# An Antibody Fv Against a Globin: A Case Study in Molecular Recognition

The target is a globin from Pseudomonadota, a member of the family of helical proteins best known for holding heme. Everything said here about structure and binding comes from computational prediction, not from measurement.

Target: MSRDSLRALVHAFYADVRRDAALAPVFDAAIGAHWETHLERMVEFWCTMMLDTRSFSGSVFGTHMQLKGVEPVHFERWMSLWYRHTAAGFEATDRKQLREKAEMIGRSLFLGFFSTPAKFIADDDGRVVVERC

Starting design: VH: QVQLVQSEAEVKKPGSSVKVSCKASGGDNRYTLISWVRQAPGQGLEWMGGIATFNGRTNYAQKFQGRVTITADKSTSTAYMELSSLRSEDTAVYYCARSDLNGDYAPFLYFEYWGQGTLVTVSS VL: DIQMTQSPSSLSASVGDRVTITCRASQSVNLYLNWYQQKPGKAPKLLIYAASNLQSGVPSRFSGSGSGTDFTLTISSLQPEDFATYYCQQLWSSPFTFGQGTKVEIK

Modelled complex:
Amino acid sequence: MSRDSLRALVHAFYADVRRDAALAPVFDAAIGAHWETHLERMVEFWCTMMLDTRSFSGSVFGTHMQLKGVEPVHFERWMSLWYRHTAAGFEATDRKQLREKAEMIGRSLFLGFFSTPAKFIADDDGRVVVERC
Amino acid sequence: QVQLVQSEAEVKKPGSSVKVSCKASGGDNRYTLISWVRQAPGQGLEWMGGIATFNGRTNYAQKFQGRVTITADKSTSTAYMELSSLRSEDTAVYYCARSDLNGDYAPFLYFEYWGQGTLVTVSS
Amino acid sequence: DIQMTQSPSSLSASVGDRVTITCRASQSVNLYLNWYQQKPGKAPKLLIYAASNLQSGVPSRFSGSGSGTDFTLTISSLQPEDFATYYCQQLWSSPFTFGQGTKVEIK
């Protein structure tokens, strides 16, 4: 796993987020014309999480709590896309870590929006559903 | 340095209500969860519920649903727990505990800061 | 509700002893397990979060391990100030239940 592979993941993943009918409005309203800067911040975030580059700072939780119109379905669609984009191109250990860290972040954000933690359950088709827990 | 200061001990009659306050000071409190945990004399710890102070949303243990109300006043940095229809088995020390959700990464939920506790005695 | 069972409920030990306390969850709580120390008349104090992370200011003789359903708190060399009651707590699923506690007493 490298910065280049994480950059490729982040760019491909967010390209699909921007085309998703439910996710696009939420992200576009928050990011506007600053998508290139946002993508570079996300690359450094994932490098920090996966490679310990210590190249990201900022409040992930606080930034997300400012999003408007967030519903449980947004977590399901976001996580389903993350599962799709992590399905290939990574060793099994790295794929597991990428998914576990995304779910850990997602459950903390879900707790902030909805006052309960969340559990993410992938079905046989690779779709992820959210259960309140 | 974060401090949680709770209201004074109270003695209550069965069937009445109690409202315990928890005033927070210090630290970055923008994204804070306040939980209420009680401990009956000689017994263990029991989570009752909590409130996200930044949006006012609550989560209650099912055991207390319908009897407990947790609120927060951001202007005074004070959380409140009200327990109604008191019974003798509600005699306990009531703690508030604070979790900060302001992390750079994926914050873990843990009760880092605790109030001093408020003894509520329910006796006839 | 996830039930948390600590073992033993109490123990007697001498200064310098290695002490091990276990916590078993009725279902998986992943790594979302915390350990607290409580002395009489005082609020609980966080020792370990997320199963194995030592809270700032906690002596290195404390350590935590485990995942899923089985967790362990270890005190490598018991000190006089460690005589207290210890609680585990899961934060995987609401309600965030505690174990019943383990009282560590001087022998």
């Amino acid at each position: 796993m490298s910065r280049d592979s994480l950059r490729a993941l982040v760019h491909a993943f967010y390209a699909d987020v921007r085309r998703d009918a439910a996710l696009a409005p939420v992200f576009d309203a928050a990011i506007g014309a600053h998508w290139e800067t946002h993508l570079e911040r996300m690359v450094e975030f994932w490098c920090t999480m996966m490679l310990d580059t210590r190249s990201f700072s900022g409040s992930v939780f606080g930034t997300h709590m400012q999003l408007k119109g967030v519903e449980p379905v947004h977590f399901e669609r976001w996580m389903s896309l993350w599962y799709r984009h992590t399905a290939a191109g990574f060793e099994a250990t790295d794929r597991k870590q990428l998914r576990e860290k995304a779910e850990m972040i997602g459950r903390s954000l879900f707790l902030g929006f909805f006052s309960t933690p969340a559990k993410f359950i992938a079905d046989d088709d690779g779709r992820v559903v959210v259960e309140r827990c | 340095q974060v401090q949680l200061v709770q209201s004074e001990a109270e003695v209550k009659k069965p069937g009445s209500s109690v409202k315990v306050s928890c005033k927070a000071s210090g630290g970055d409190n923008r994204y804070t969860l306040i939980s209420w945990v009680r401990q009956a004399p000689g017994q263990g710890l029991e989570w009752m519920g909590g409130i996200a102070t930044f949006n006012g949303r609550t989560n209650y243990a099912q055991k207390f649903q319908g009897r407990v109300t947790i609120t927060a006043d951001k202007s005074t940095s004070t959380a409140y727990m009200e327990l109604s229809s008191l019974r003798s088995e509600d005699t306990a020390v009531y703690y508030c505990a604070r979790s900060d959700l302001n992390g750079d990464y994926a914050p873990f939920l843990y009760f880092e800061y605790w109030g001093q506790g408020t003894l509520v005695t329910v006796s006839s | 509700d996830i039930q948390m069972t600590q073992s033993p409920s109490s123990l007697s030990a001498s200064v310098g002893d290695r002490v091990t306390i276990t916590c078993r969850a009725s279902q998986s709580v992943n790594l979302y397990l915390n350990w607290y120390q409580q002395k009489p008349g005082k609020a609980p104090k966080l020792l370990i979060y997320a199963a194995s992370n030592l809270q700032s200011g906690v002596p290195s003789r404390f350590s935590g391990s485990g995942s899923g359903t089985d967790f362990t708190l270890t005190i490598s060399s018991l000190q006089p100030e460690d005589f207290a009651t210890y609680y585990c707590q899961q934060l995987w699923s609401s309600p965030f239940t505690f174990g019943q506690g383990t009282k560590v007493e001087i022998k």

The binder is an antibody Fv with a heavy chain (HC) and a light chain (LC), each numbered sequentially. In the starting model, HC CDR-H1 and CDR-H2 sat over target F61, M65 and G112 and ran along the strand-like edge from F113 to S115. CDR-H3 lay across F45, M49, M104 and I105. LC covered R107, P117 and the C-terminal C133. The surface was therefore largely nonpolar, with exposed backbone at its rim. Each design below changed the working design, meaning the best found up to that point.

1. The binder bearing HC F54G/T58S/D104N/F108H was predicted to engage the target less tightly than the working design, which was kept. F54 had rested on target F61, M65 and G112, and F108 on M104; neither G54 nor H108 held a steady contact. S58 lost a backbone hydrogen bond to S115, and N104 traded a side-chain bond to the backbone of G58 for a backbone bond with V60. Loss of aromatic surface may have contributed, but the four changes cannot be separated.

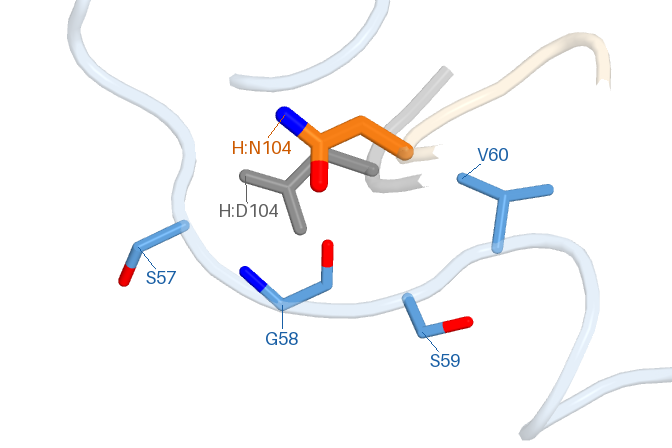
HC D104N near target S57, G58, S59 and V60, with the old side chain in gray, the new one in orange and target residues in blue. Only one of the repeated predictions is pictured each time, with dashes for its possible hydrogen bonds; a bond that most other predictions lack is treated as absent in the text.

2. HC A106E/LC F96I in the binder was predicted to weaken binding to the target greatly, so neither change was kept. HC A106 had sat against target M104 and I105, whereas E106 only skimmed S108. LC F96 had covered P117, and I96 held nothing steadily. A negative charge is a poor match for M104 and I105, which may explain part of the loss.

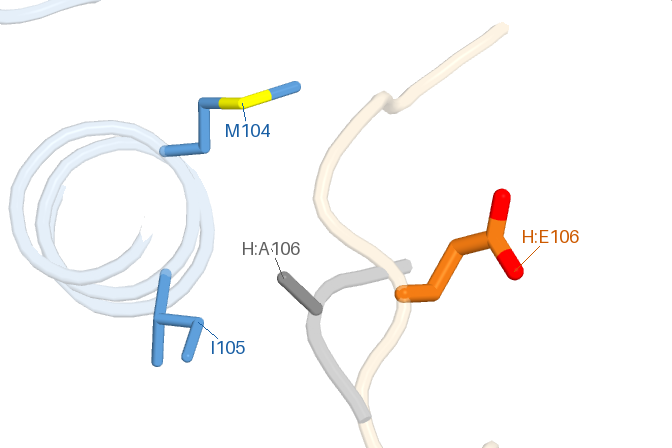
HC A106E beside target M104 and I105.

3. With HC Y31D/F54G/T58Y/F108R introduced into the binder, binding to the target was predicted to weaken greatly, and the working design stood. Y31 had touched target F61, G62 and M65 and hydrogen-bonded to the backbone of G62; D31 kept only M65. G54 and R108 had no steady contact, and Y58 merely grazed F114 and S115. HC R57 gained a salt bridge with E71, without rescuing the prediction. Charge in place of aromatic rings probably suited this nonpolar surface badly.

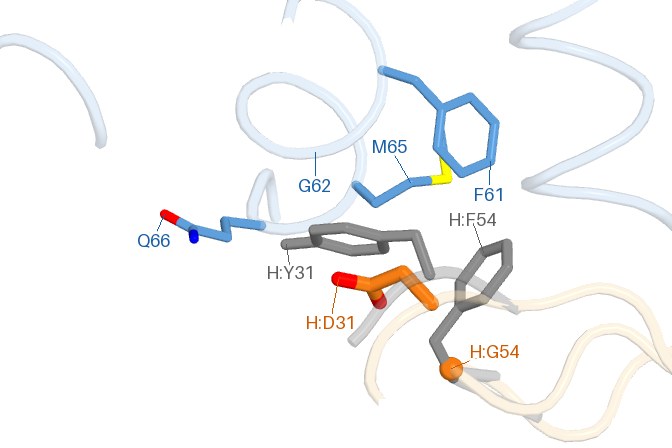
HC Y31D and F54G near target F61, G62, M65 and Q66, with the old binder laid onto the new pose.

4. Carrying HC Y31L/N59H/A106I and LC S93A, the binder was predicted to attach to the target less firmly, and the working design was unchanged. L31 still covered target F61, G62 and M65 but lost the hydrogen bond to the backbone of G62. LC A93 likewise touched C133 without the bond S93 had made to its backbone. H59 kept its bond to the backbone of S115, and I106 exchanged M104 for M49. The two missing hydroxyl groups are a plausible cost.

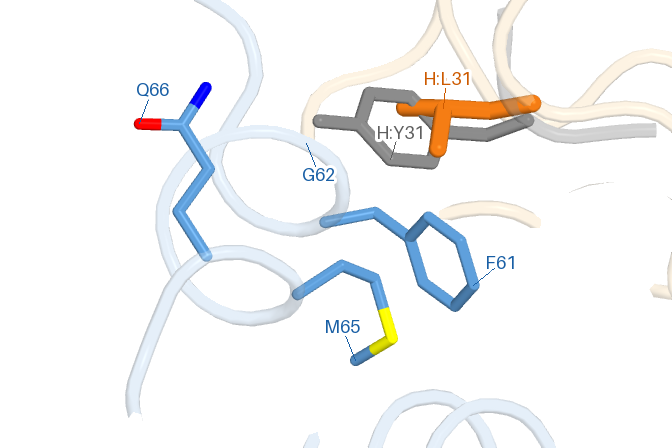
HC Y31L near target F61, G62, M65 and Q66.

5. The HC F54P/LC S94H variant of the binder was predicted to engage the target much less strongly than the working design, which remained in place. P54 kept none of F54's contacts with target F61, M65 and G112. LC H94, by contrast, held the backbone pairing with C133 and added contacts with T116 and P117, including a hydrogen bond to T116. Losing the ring at HC 54 is the likelier cause, though neither change was tested alone.

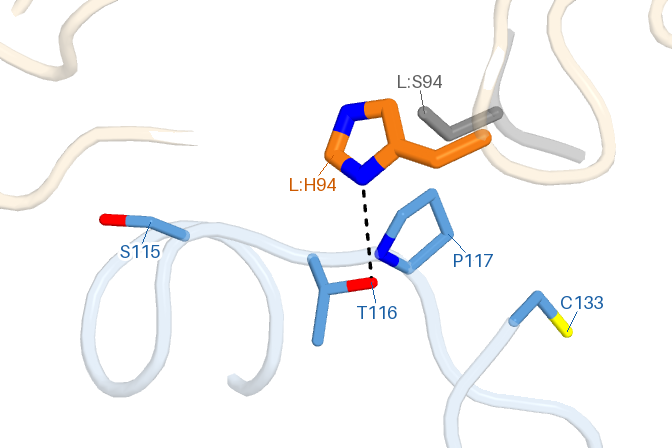
LC S94H near target S115, T116, P117 and C133.

6. Bottom line on HC P107F/LC S94T: improved predicted binding, and both changes were carried forward. P107 had touched only target S108, while F107 reached F45, V60, M104, I105 and S108. LC T94 kept the backbone pairing with C133 and added a side-chain hydrogen bond to that residue's backbone. A large aromatic side chain plausibly suits this nonpolar patch, but the pair was not separated.

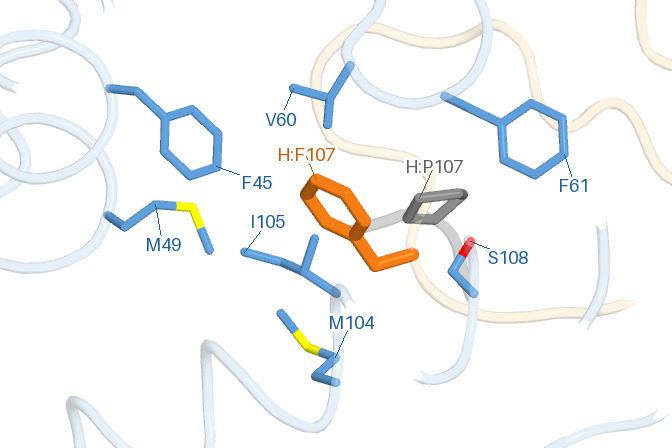
HC P107F among target F45, M49, V60, F61, M104, I105 and S108.

7. The binder bearing HC F54V/Y105F was predicted to engage the target less tightly than the working design, which was retained. V54 touched target F113 instead of F61, M65 and G112. F105 moved from T48 to M49 and lost the hydrogen bond that Y105 had made to the backbone of F56. The smaller side chain at 54 and the missing hydroxyl at 105 may both have counted.

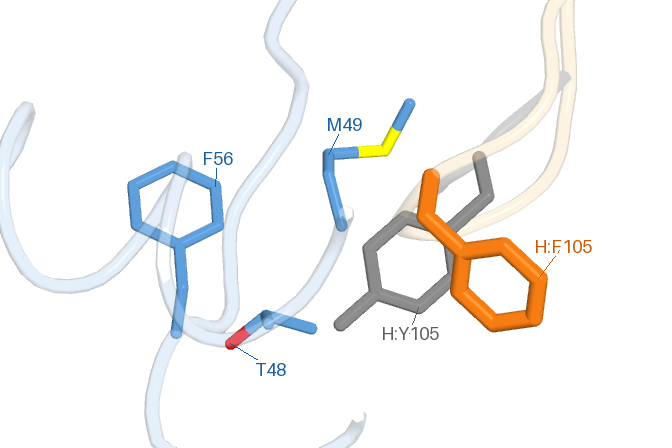
HC Y105F near target T48, M49 and F56.

8. HC Y31K/F107L and LC T94S/F96L in the binder were predicted to weaken binding to the target greatly, and none was kept. L107 touched only target M49 and I105, far less than F107 had covered. K31 kept M65 but lost F61 and G62. LC S94 retained its backbone pairing with C133 but not the side-chain bond, while L96 still reached P117. The loss of two aromatic rings in HC is a reasonable partial explanation.

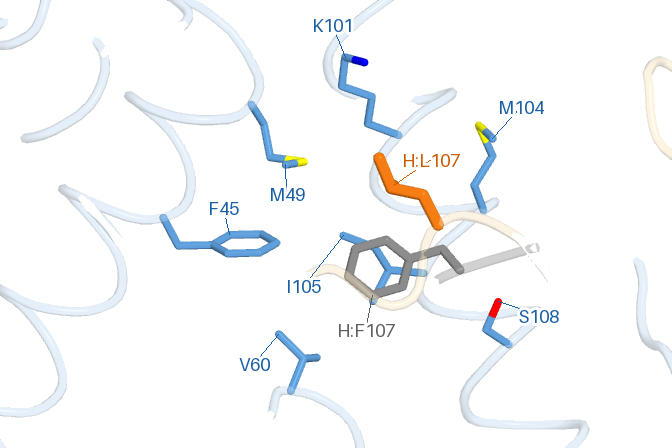
HC F107L among target F45, M49, V60, K101, M104, I105 and S108.

9. With HC N55S/R57Q/G103Y and LC Y32N introduced into the binder, binding to the target was predicted to weaken greatly, and the working design stayed. S55 bonded to the backbone of both target G112 and F113. Q57 still touched F114 but lost R57's bond to the backbone of F113. Y103 found no steady partner, and LC N32 only grazed R107, where Y32 had rested. These modest losses do not fully explain so large a drop.

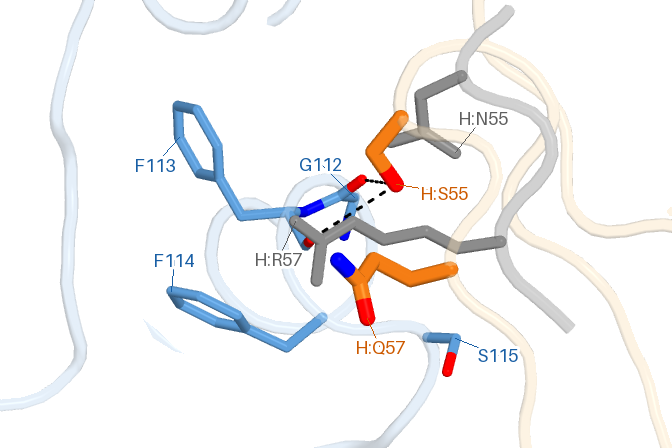
HC R57Q and N55S near target G112, F113, F114 and S115.

10. Carrying LC S93V/T94Y, the binder was predicted to attach to the target less firmly, so the working design did not change. V93 still touched target C133 but could not replace S93's hydrogen bond to its backbone. Y94 gained T116 and P117 while losing both of T94's hydrogen bonds with C133. Added bulk probably did not repay the lost polar contacts.

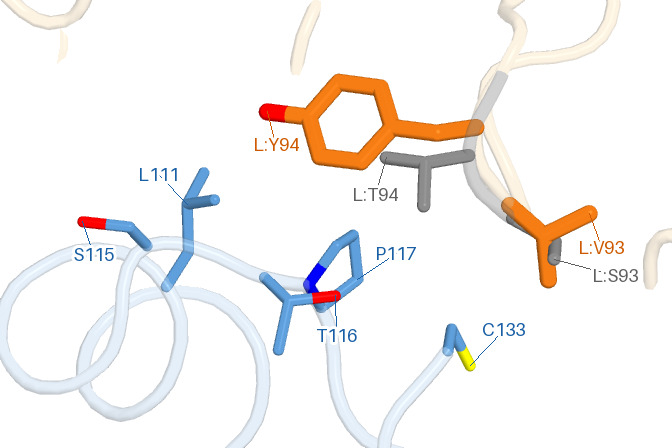
LC T94Y and S93V near target L111, S115, T116, P117 and C133.

11. The HC N102D/D104G/A106G/F107P variant of the binder was predicted to engage the target much less strongly than the working design, which was kept. P107 held only target M104 of the five residues F107 had covered. G104 and G106 gave up contacts that were already light. D102 preserved the hydrogen bond to S59 and added contact with F61. The smaller, nonaromatic side chain at 107 is a likely contributor.

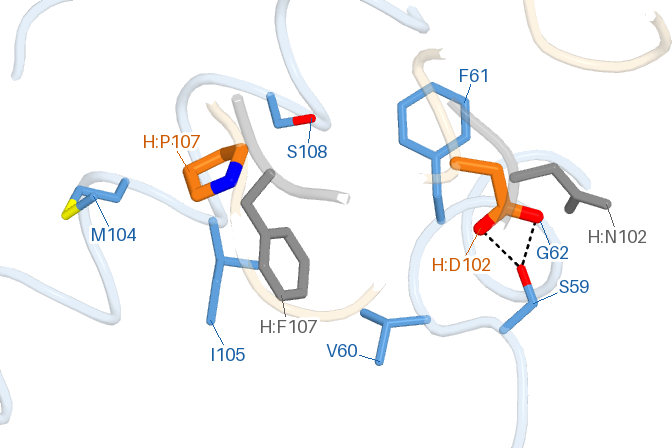
HC F107P and N102D near target S59, V60, F61, G62, M104, I105 and S108.

12. Bottom line on HC Y31L/L101I/D104E/F108G: poorer predicted binding, with the working design unchanged. L31 held nothing steadily, where Y31 had covered target F61, G62 and M65. G108 only grazed S108 in place of F108's contact with M104. I101 stayed on F61, and E104 made light contacts much as D104 had. The loss of two aromatic side chains again offers a plausible reason.

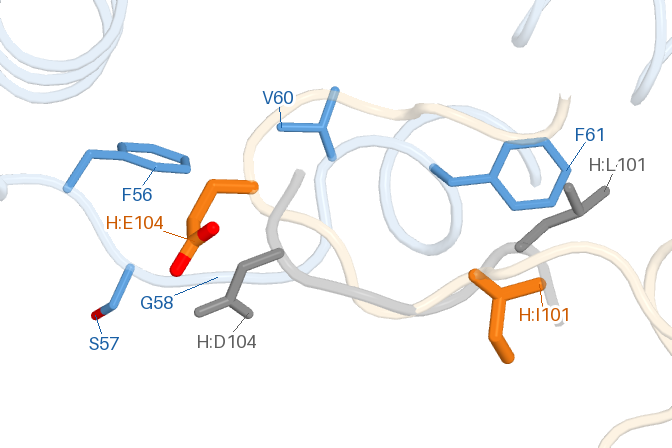
HC D104E and L101I near target F56, S57, G58, V60 and F61.

13. The binder bearing HC R57K/N102D was predicted to engage the target more tightly than the working design, and both changes were carried forward. D102 kept N102's hydrogen bond to target S59 and also lay against S59 and F61. K57 gave up R57's bond to the backbone of F113 and its contact with F114, but formed a backbone hydrogen bond to S115. The contacts do not settle how much each change contributed.

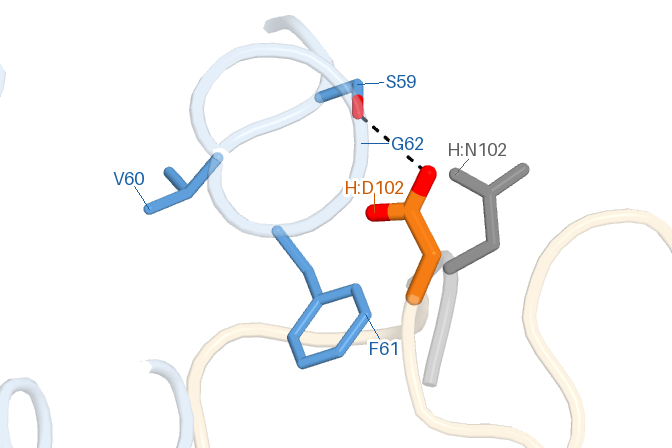
HC N102D near target S59, V60, F61 and G62.

14. HC D102N/F108N in the binder was predicted to weaken binding to the target greatly, and D102 and F108 were retained. N102 kept the hydrogen bond to target S59 but lost the contacts with S59 and F61. N108 only grazed M104, where F108 had rested. HC F54 also lost its hold on F61 and G112. A small polar side chain is probably a poor substitute for a ring against M104.

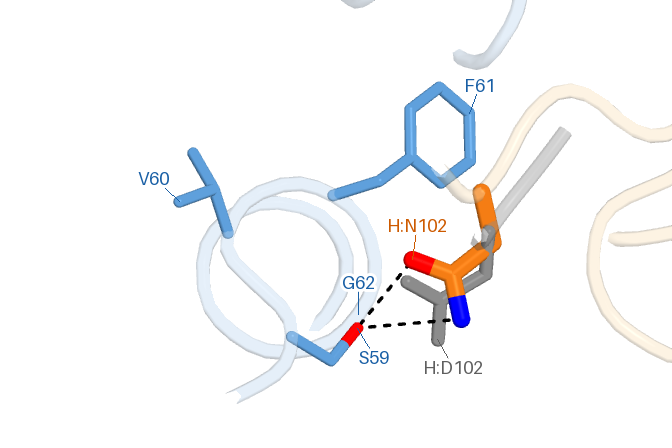
HC D102N near target S59, V60, F61 and G62.

15. With HC Y105L/A106R introduced into the binder, binding to the target was predicted to weaken, and the working design stood. Y105 had touched target F56 and V60 and hydrogen-bonded to the backbone of G58; L105 kept only F56. R106 grazed M104 just as A106 had. Placing a charge beside M104 without a new partner may have been costly, but the two changes came together.

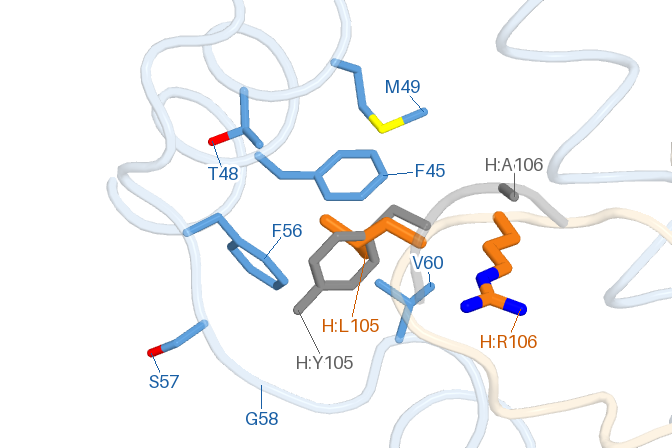
HC Y105L and A106R near target F45, T48, M49, F56, S57, G58 and V60.

16. Carrying HC A52Q/F54Q, the binder was predicted to attach to the target less firmly, and neither change was kept. Q52 gained a hydrogen bond to the backbone of target G112, where A52 had made no steady contact. Q54, however, lost everything F54 had held on F61, M65 and G112. A polar chain in place of the ring is the likelier liability.

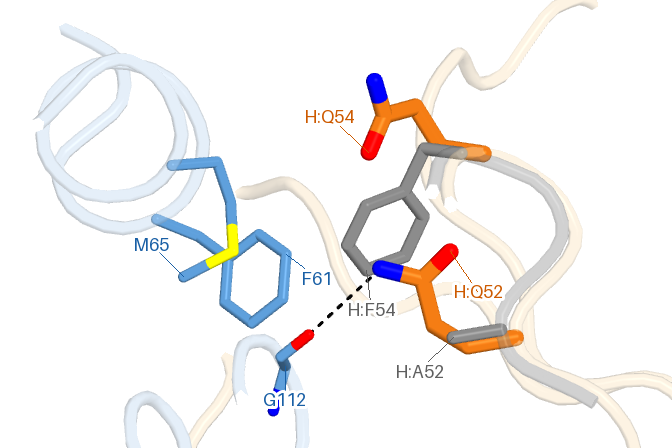
HC F54Q and A52Q near target F61, M65 and G112.

17. The HC A52V/N55R/Y105L and LC L91V variant of the binder was predicted to engage the target more strongly than the working design, and all four changes were carried forward. V52 touched target G112 and S115. R55 exchanged N55's bond to the backbone of G112 for one to the backbone of M65, and also covered F113. L105 lost Y105's contacts but met M49, while LC V91 lost a backbone bond to R107. New contacts at 52 and 55 may have outweighed those losses.

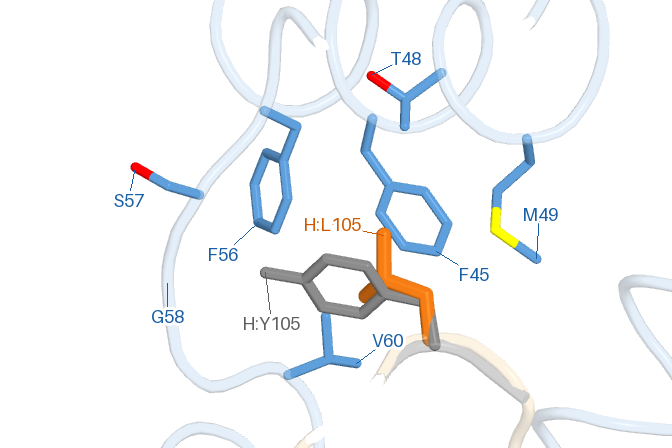
HC Y105L near target F45, T48, M49, F56, S57, G58 and V60.

Design 17 was the best overall, with predicted binding far better than that of the starting design.

Final design: VH: QVQLVQSEAEVKKPGSSVKVSCKASGGDNRYTLISWVRQAPGQGLEWMGGIVTFRGKTNYAQKFQGRVTITADKSTSTAYMELSSLRSEDTAVYYCARSDLDGDLAFFLYFEYWGQGTLVTVSS VL: DIQMTQSPSSLSASVGDRVTITCRASQSVNLYLNWYQQKPGKAPKLLIYAASNLQSGVPSRFSGSGSGTDFTLTISSLQPEDFATYYCQQVWSTPFTFGQGTKVEIK

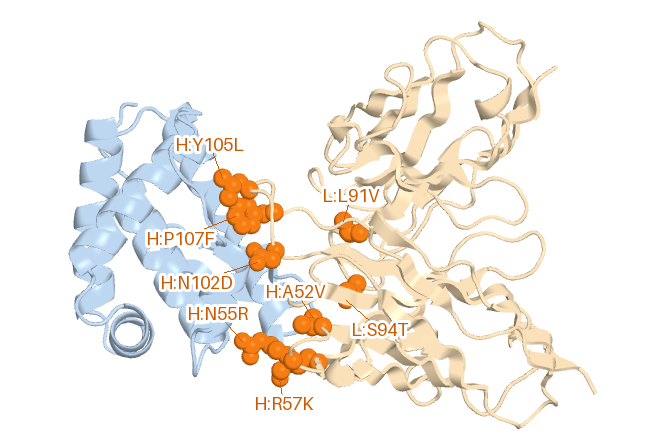
The whole final complex, with the target in pale blue, the binder in pale orange and the side chains that differ from the start as orange spheres.

What this target wants, according to the predictions, is aromatic surface over its nonpolar patches and well-placed polar groups at the rim. Most changes came in groups, so these lessons are tendencies. In HC, F54 should stay a large ring over target F61, M65 and G112: glycine, proline, valine and glutamine all appeared in weaker designs. Y31 favors an aromatic ring with a hydroxyl, and F108 a ring against M104. Position 107 favors phenylalanine over proline or leucine. Position 106 is best left as alanine, since glycine, isoleucine and either charge accompanied losses. Aspartate at 102 looks favorable beside S59 and F61. Valine at 52 and arginine at 55 are promising but unproven individually, and position 105 remains ambiguous, because leucine appeared in both a weaker and a stronger design. In LC, serine at 93 and threonine at 94 suit the backbone of C133, while Y32 and F96 are best kept aromatic against R107 and P117. The predictions advise against trading rings for small or charged side chains, or C133's hydrogen bonds for bulk.